# Nanobody design against an Actinomycetes Rieske (2Fe-2S) protein

Target, the Rieske (2Fe-2S) protein: MPVGGGAILADRQIVLSQPTAGTFKAFTAVCTHQGCTVSSIDKGLISCPCHGSRFHLADGSVANGPATQPLAPVAIKVADGQISLA

Starting nanobody, numbered sequentially along its chain: EVQLVESGGGLVQPGGSLRLSCAASGSTSSIINSAWYRQAPGKGRELVAGINIFGNIKYADSVKGRFTISRDNAKNTLYLQMNSLRPEDTAVYYCAFGDIGKRRGGDNDYWGQGTLVTVSS

Predicted complex (target, then binder):
């Protein structure tokens, strides 16, 4: 995963993000508009396929509606080369 | 389900090299951690090297500078390049893949059957 990149773990409904080198974040993949699973990441934006909501990969905030609430964060731990839920 | 198959083990002289491969098949979309472990006869299983989806890598102190872990995401294959092998590296080597949703604390959920590495004159 490149710096500034992310991955969608659709089966677990989690988005993983590395907004800057050494900074790791996770969010729910459940779109805050009507609960669709976000499906793609492009140019730092997480896109929901249902109604066109987009969220910033760096922090989960709304980039454009119809969603009005950010993606909820998911606590993760990165230690000893391993990722886990906290 | 994920199935893991190791290959590349064998008999090698001290100072020699081997490259282990671990081919993964099945539903790997939630796999975020990958690692090599080893177990010598009569001893516990120990971490050799780990790599995660972010690209963070951890080596056991005993293999640093000699072993290199890498992953080819397109082929779903984990590698361990082992150089400058020593008799104490003799063990069964296992690959393990971890799913973020199955266990807390970074535990690996899926294991291969193992491949034997013997380092002897």
């Amino acid at each position: 995963m490149p710096v500034g990149g992310g991955a969608i773990l659709a089966d677990r409904q989690i988005v993983l993000s590395q907004p800057t080198a050494g900074t790791f974040k996770a969010f729910t993949a459940v779109c805050t508009h009507q609960g669709c699973t976000v499906s793609s990441i492009d140019k730092g934006l997480i896109s929901c396929p249902c109604h066109g909501s987009r969220f910033h990969l760096a922090d989960g905030s709304v980039a454009n509606g119809p969603a009005t609430q950010p993606l909820a964060p998911v606590a993760i731990k990165v230690a000893d080369g391993q990722i886990s839920l906290a | 389900e994920v199935q893991l198959v190791e290959s590349g083990g064998g008999l090698v002289q001290p100072g020699g090299s081997l490259r282990l491969s671990c081919a993964a098949s099945g539903s790997t979309s939630s796999i975020i951690n990958s690692a090599w472990y080893r177990q010598a006869p009569g001893k516990g299983r120990e971490l050799v090297a780990g790599i995660n989806i972010f690209g963070n890598i951890k080596y056991a102190d005993s293999v640093k500078g000699r072993f290199t872990i890498s992953r080819d995401n397109a082929k779903n294959t984990l590698y361990l390049q082992m150089n400058s092998l020593r008799p104490e590296d003799t063990a069964v080597y296992y690959c393990a893949f971890g799913d973020i949703g199955k266990r807390r604390g970074g535990d690996n959920d899926y294991w291969g059957q193992g491949t034997l590495v013997t380092v002897s004159s």

All structures and binding effects described here are computed predictions, not experimental measurements.

## Step 1

Q: What do the binder swaps Asn33Tyr in CDR1 and Ile53Trp in CDR2 do?

A: Predicted binding is far weaker, and the starting sequence remains the parent. Asn33 lies against target Gln82 and hydrogen-bonds to the backbone of target Ile83, while Ile53 shares a backbone hydrogen bond with target Met1. The variant cannot be placed reliably. Either aromatic ring may crowd the interface.

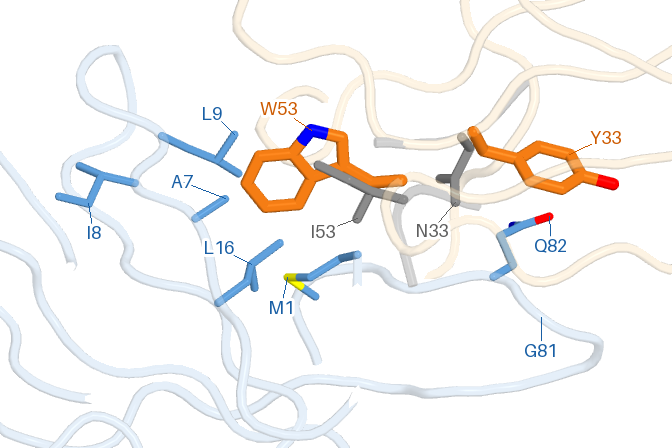
Asn33Tyr and Ile53Trp near target Met1, Leu9 and Gln82, with old side chains gray, new ones orange and target residues blue. Here and below, any dashes link polar atoms that lie close in one sampled model; the text counts only contacts that most of the models share.

## Step 2

Q: How does the binder fare with Asn33His and, in CDR2, Asn52His?

A: It scores far below the parent sequence. The asparagines hydrogen-bond to the target backbone, Asn33 at Ile83 and Asn52 at Gly81, whereas the variant has no dependable binding geometry. Histidine can also form hydrogen bonds, but its ring may not fit one or both sites.

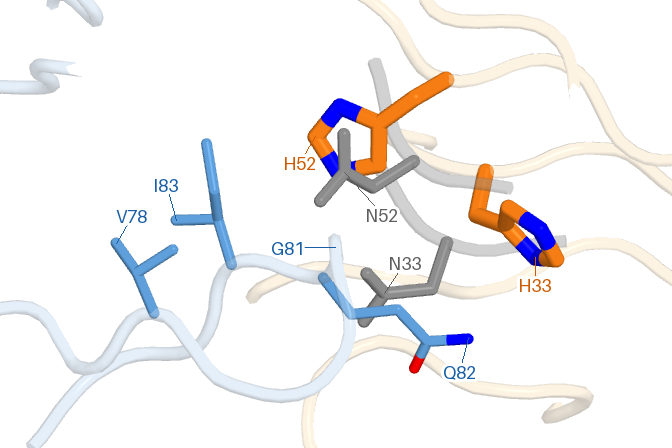
Asn33His and Asn52His beside target Gly81, Gln82 and Ile83.

## Step 3

Q: What follows from Ser34Glu in CDR1?

A: Predicted binding is stronger, and the swap is kept. Ser34 only grazes target Gln82, and Glu34 makes no lasting contact, so the benefit is probably indirect. Framework Tyr37 gains a hydrogen bond to target Gln82, while binder Ser30 and Ile32 reach target Arg12 and Leu16, respectively. CDR2 loses its contacts with target Met1.

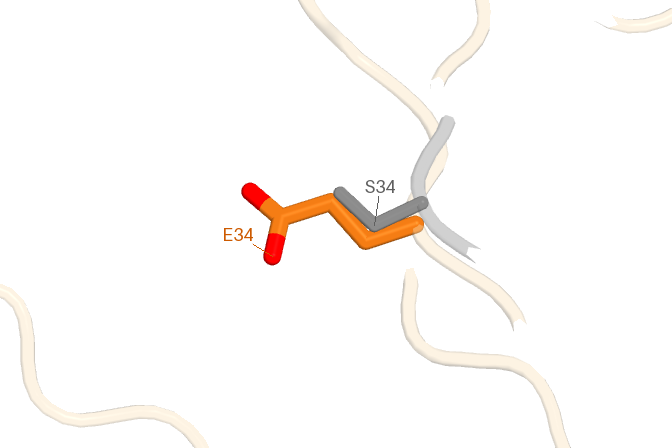
Ser34Glu, with no target residue close enough to be drawn.

## Step 4

Q: What is the effect of Asn52Val in CDR2?

A: The swap is predicted to impair binding and is dropped. Valine still rests against target Ile83, but its hydrocarbon side chain cannot reproduce the hydrogen bond to the backbone of target Gly81. Binder Phe54 also loses target Pro2. A small polar group seems better suited to this stretch of backbone.

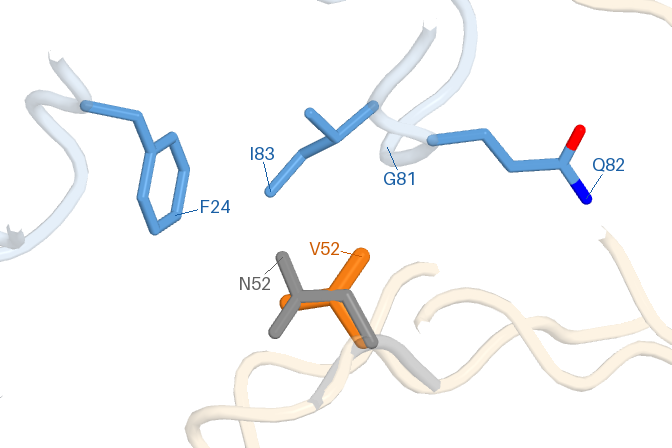
Asn52Val near target Phe24, Gly81 and Ile83.

## Step 5

Q: What happens with Ala35Thr in CDR1 and Ile53Ala in CDR2?

A: The pair scores far below the parent sequence. Ala35 only brushes target Gln82, and Ile53 lightly meets target Pro2, Ala7, Leu9 and Leu16, yet the variant has no reliable placement. Threonine may crowd its surroundings, or alanine may leave a gap; such faint contacts do not settle it.

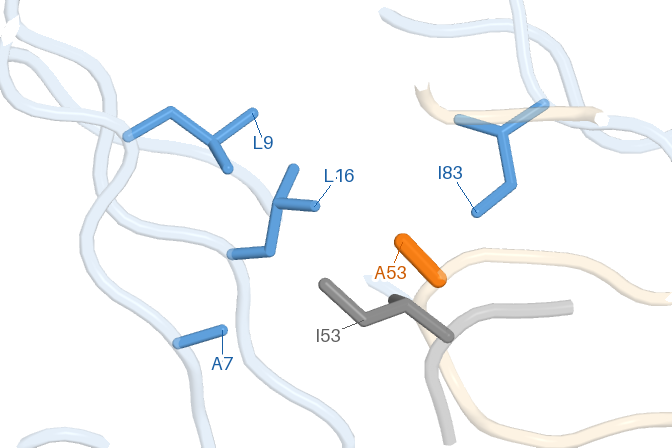
Ile53Ala near target Ala7, Leu9, Leu16 and Ile83.

## Step 6

Q: What does Asn33Ile in CDR1 do alone?

A: Predicted binding is far weaker, so Asn33 stays. Its fit against target Gln82 and Ile83 gives way to an uncertain complex. Isoleucine is similar in size but has no amide to offer the backbone of target Ile83, which suggests that hydrogen-bonding geometry matters here.

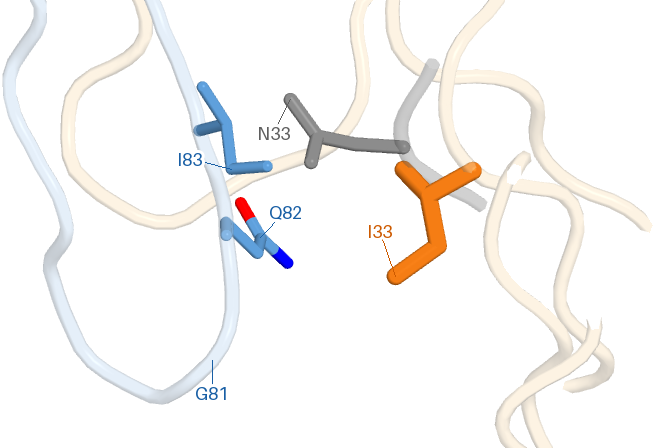
Asn33Ile beside target Gly81, Gln82 and Ile83.

## Step 7

Q: How do Ser30Ile in CDR1 and Asp109Gln in CDR3 affect the design?

A: Together they are predicted to improve binding, and both enter the parent sequence. Position 30 moves along the target's helix from Arg12 to Asp11, while position 109 has no stable contact before or after. Binder Ile100 gains contact with target Ser84 and a backbone hydrogen bond with target Leu85. This may outweigh the hydrogen bonds lost from binder Ser29, Asn52 and Arg104, but neither swap can be credited alone.

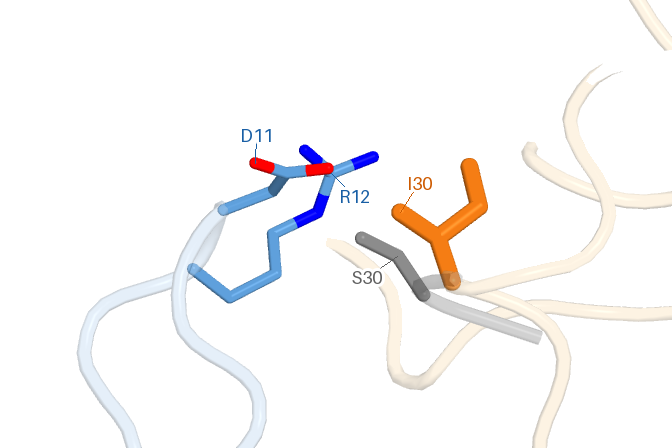
Ser30Ile beside target Asp11 and Arg12.

## Step 8

Q: What comes of Lys58His in CDR2?

A: Predicted binding is about the same, and the swap is not adopted. Both side chains lie against Asp80 in a target loop. Lysine makes no salt bridge there, which may explain why its positive charge is dispensable.

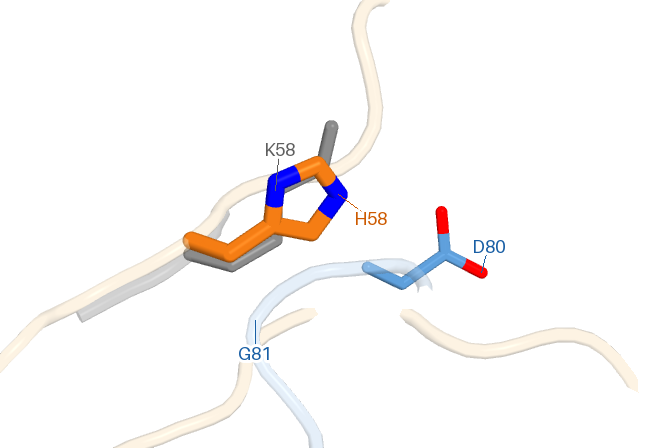
Lys58His beside target Asp80 and Gly81.

## Step 9

Q: What do Ile100Tyr and Gly101Asp in CDR3 do?

A: The variant scores far below the parent sequence. Ile100 nestles among target Leu9, Arg12, Ile14, Leu16, Ser84 and Leu85. Tyr100 retains only the Ser84 contact and the backbone bond with Leu85, and the binder changes position. Asp101 presses on target Leu85, which glycine merely skims. Lost hydrophobic packing is a likely cause, though the aspartate may contribute.

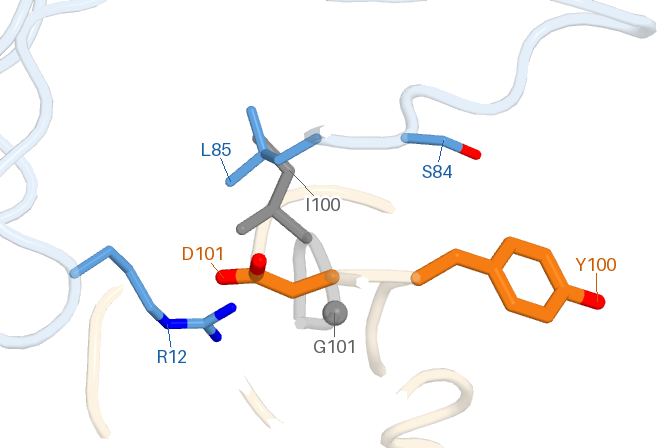
Ile100Tyr and Gly101Asp near target Arg12, Ser84 and Leu85, with the old binder overlaid on the new pose.

## Step 10

Q: How does Asn52Leu in CDR2 compare with the parent sequence?

A: Predicted binding is far weaker, and the swap is dropped. Asn52 rests against target Ile83, whereas the leucine variant cannot be positioned with confidence. The parent already lacks the hydrogen bond to target Gly81, so losing it is not the explanation. Leucine may be too bulky and nonpolar for a site where the shorter valine costs less.

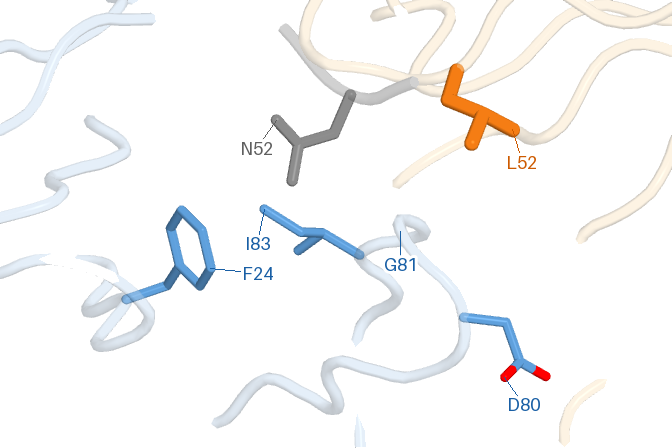
Asn52Leu near target Phe24, Asp80, Gly81 and Ile83.

## Step 11

Q: What results from Lys58His in CDR2 combined with Asn108Pro in CDR3?

A: The pair scores above the parent sequence, and both are kept. His58 preserves the contact with target Asp80, and Pro108 just reaches target Gln82, where Asn108 has no lasting contact. Binder Arg103 gains a hydrogen bond to target Gln82, Lys102 meets target Ala86, and Asn52 regains its bond to target Gly81 while leaving Ile83. Since Lys58His alone is neutral, the gain points to proline or the combination, perhaps through a stiffer CDR3.

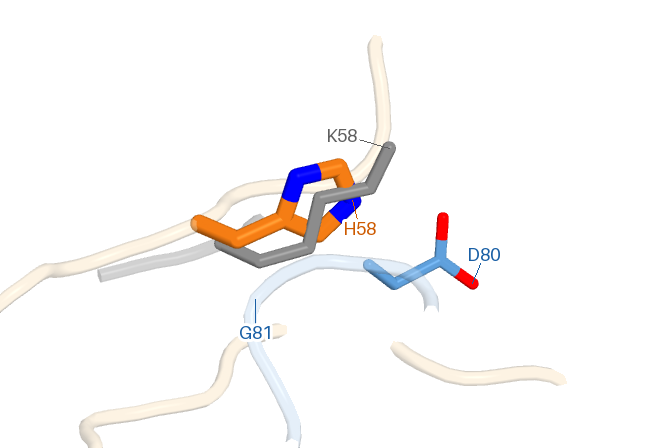
Lys58His next to target Asp80 and Gly81.

## Step 12

Q: What is the outcome of Ile100Leu and Gln109Arg in CDR3?

A: Predicted binding falls far below that of the parent sequence. Leu100 keeps most of isoleucine's hydrophobic neighbors but loses target Arg12 and the backbone bond with target Leu85. Position 109 stays out of contact, and binder Tyr37 loses its bond to target Gln82. Isoleucine's branching may position the backbone better, although the added charge could also be responsible.

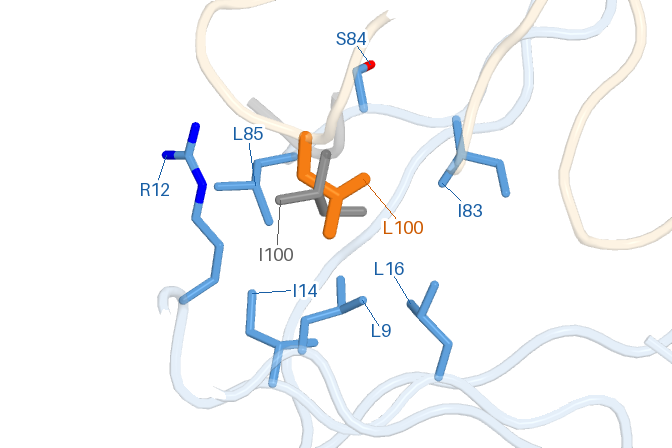
Ile100Leu among target Leu9, Arg12, Ile14, Ile83 and Leu85.

## Step 13

Q: What happens with Ile53Arg in CDR2 and Arg103Gly in CDR3?

A: These swaps are predicted to impair binding greatly and are dropped. Ile53 sits against target Pro2, whereas Arg53 only brushes target Met1 and Leu9, nonpolar partners ill suited to a charge. Glycine gives up Arg103's contacts with target Gln82 and Ser84, including the hydrogen bond. Binder Phe54 also loses target Pro2, Gly5 and Gly6. Either swap could account for the decline.

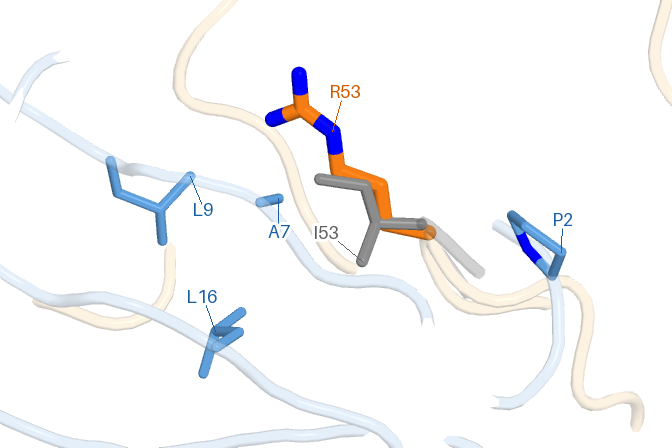
Ile53Arg near target Pro2, Ala7, Leu9 and Leu16.

## Step 14

Q: How does the design respond to Asn33Tyr in CDR1 and Arg103Tyr in CDR3?

A: It scores far below the parent sequence. Asn33 and Arg103 hydrogen-bond to the same target strand, at Ile83 and Gln82 respectively, and the variant yields no trustworthy complex. Every replacement of Asn33 has had this result, so Arg103Tyr cannot be judged separately.

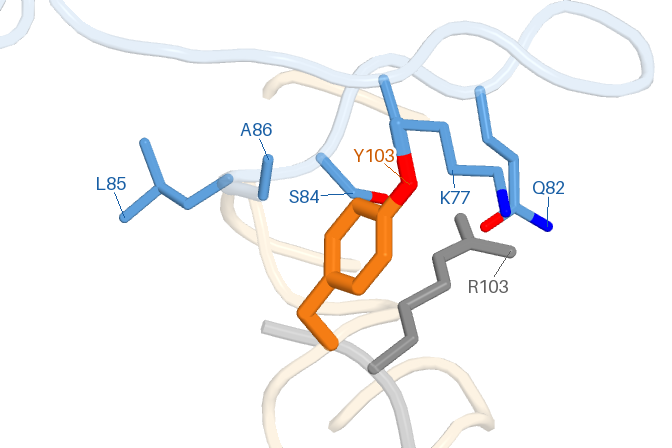
Arg103Tyr near target Gln82, Ser84, Leu85 and Ala86.

## Step 15

Q: What do Ile53Val in CDR2 and Pro108Asp in CDR3 do?

A: Predicted binding is weaker, and the parent sequence stands. Valine keeps the contact with target Pro2, but Asp108 loses proline's light touch on target Gln82. Binder Arg104 gains a salt bridge with target Asp80, while Tyr37 and Arg103 lose their hydrogen bonds to target Gln82. This fits a role for proline in shaping CDR3, without clearing valine.

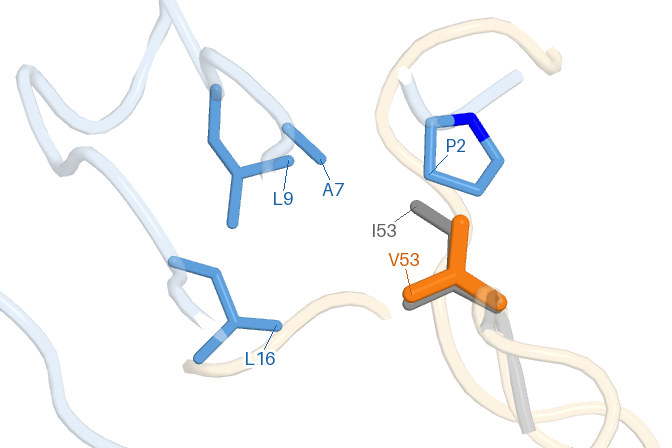
Ile53Val near target Pro2, Ala7, Leu9 and Leu16.

## Step 16

Q: What follows from Gly101Tyr and Arg103Lys in CDR3?

A: The variant scores below the parent sequence and is set aside. Tyr101 leans on target Arg12 and Leu85, which glycine only grazes. Lys103 loses arginine's hold on target Gln82 and Ser84, and binder Tyr37 also loses its bond to Gln82. Positive charge alone may not replace arginine's broad hydrogen-bonding group, though tyrosine could also disturb the loop.

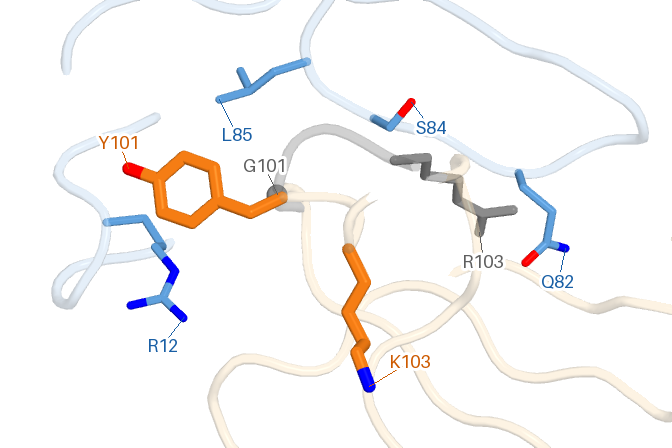
Gly101Tyr and Arg103Lys near target Arg12, Gln82, Ser84 and Leu85.

## Step 17

Q: What is the effect of Ile100Glu in CDR3?

A: Predicted binding is far weaker, so Ile100 stays. Glutamate keeps none of isoleucine's contacts, including those with target Leu9, Ile14, Ile83 and Leu85. The binder settles differently, and its Asp99 loses the salt bridge with target Arg12. Burying a carboxylate in this hydrophobic patch is probably too costly.

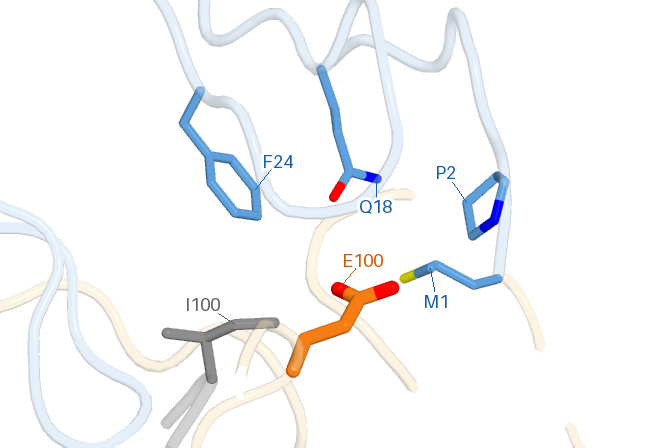
Ile100Glu with target Met1, Pro2, Gln18 and Phe24, the old binder overlaid on the new pose.

## The resulting design

The best design comes from step 11 and carries Ser30Ile, Ser34Glu, Lys58His, Asn108Pro and Asp109Gln. Its predicted binding is far stronger than the starting nanobody's, and its interface is modelled with confidence.

Final sequence: EVQLVESGGGLVQPGGSLRLSCAASGSTSIIINEAWYRQAPGKGRELVAGINIFGNIHYADSVKGRFTISRDNAKNTLYLQMNSLRPEDTAVYYCAFGDIGKRRGGDPQYWGQGTLVTVSS

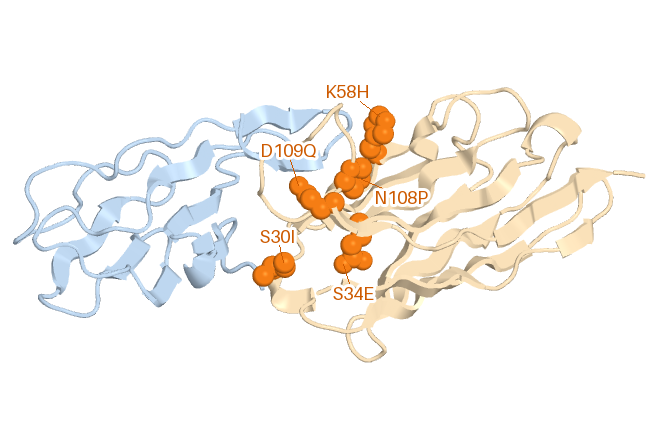
The whole final complex, with the target pale blue, the binder pale orange and side chains that differ from the start as orange spheres.

## What this target wants from a binder

The predictions favor hydrophobic packing alongside hydrogen bonds to the target's Gly81 to Leu85 stretch. Binder Ile100 covers the patch around target Leu9, Ile14 and Ile83 and pairs its backbone with target Leu85. Small polar asparagines at binder positions 33 and 52 suit the backbone of target Ile83 and Gly81, while binder Arg103 and Tyr37 hydrogen-bond to target Gln82.

Binder Phe54 spreads across target Pro2, Leu16, Phe24 and their neighbors, Ile32 meets target Leu9 and Ile83, and Asp99 pairs with target Arg12, though none of these binder residues is tested by a swap. Binder position 58 accepts lysine or histidine. Glu34 and probably Pro108 appear to help indirectly.

The predictions argue against hydrophobic replacements for Asn33 or Asn52 and against a negative charge at binder position 100. Less certainly, because the swaps come in pairs, they discourage rings at 33 and 52, other hydrophobic shapes at 100, and replacing Ile53, Gly101 or Arg103.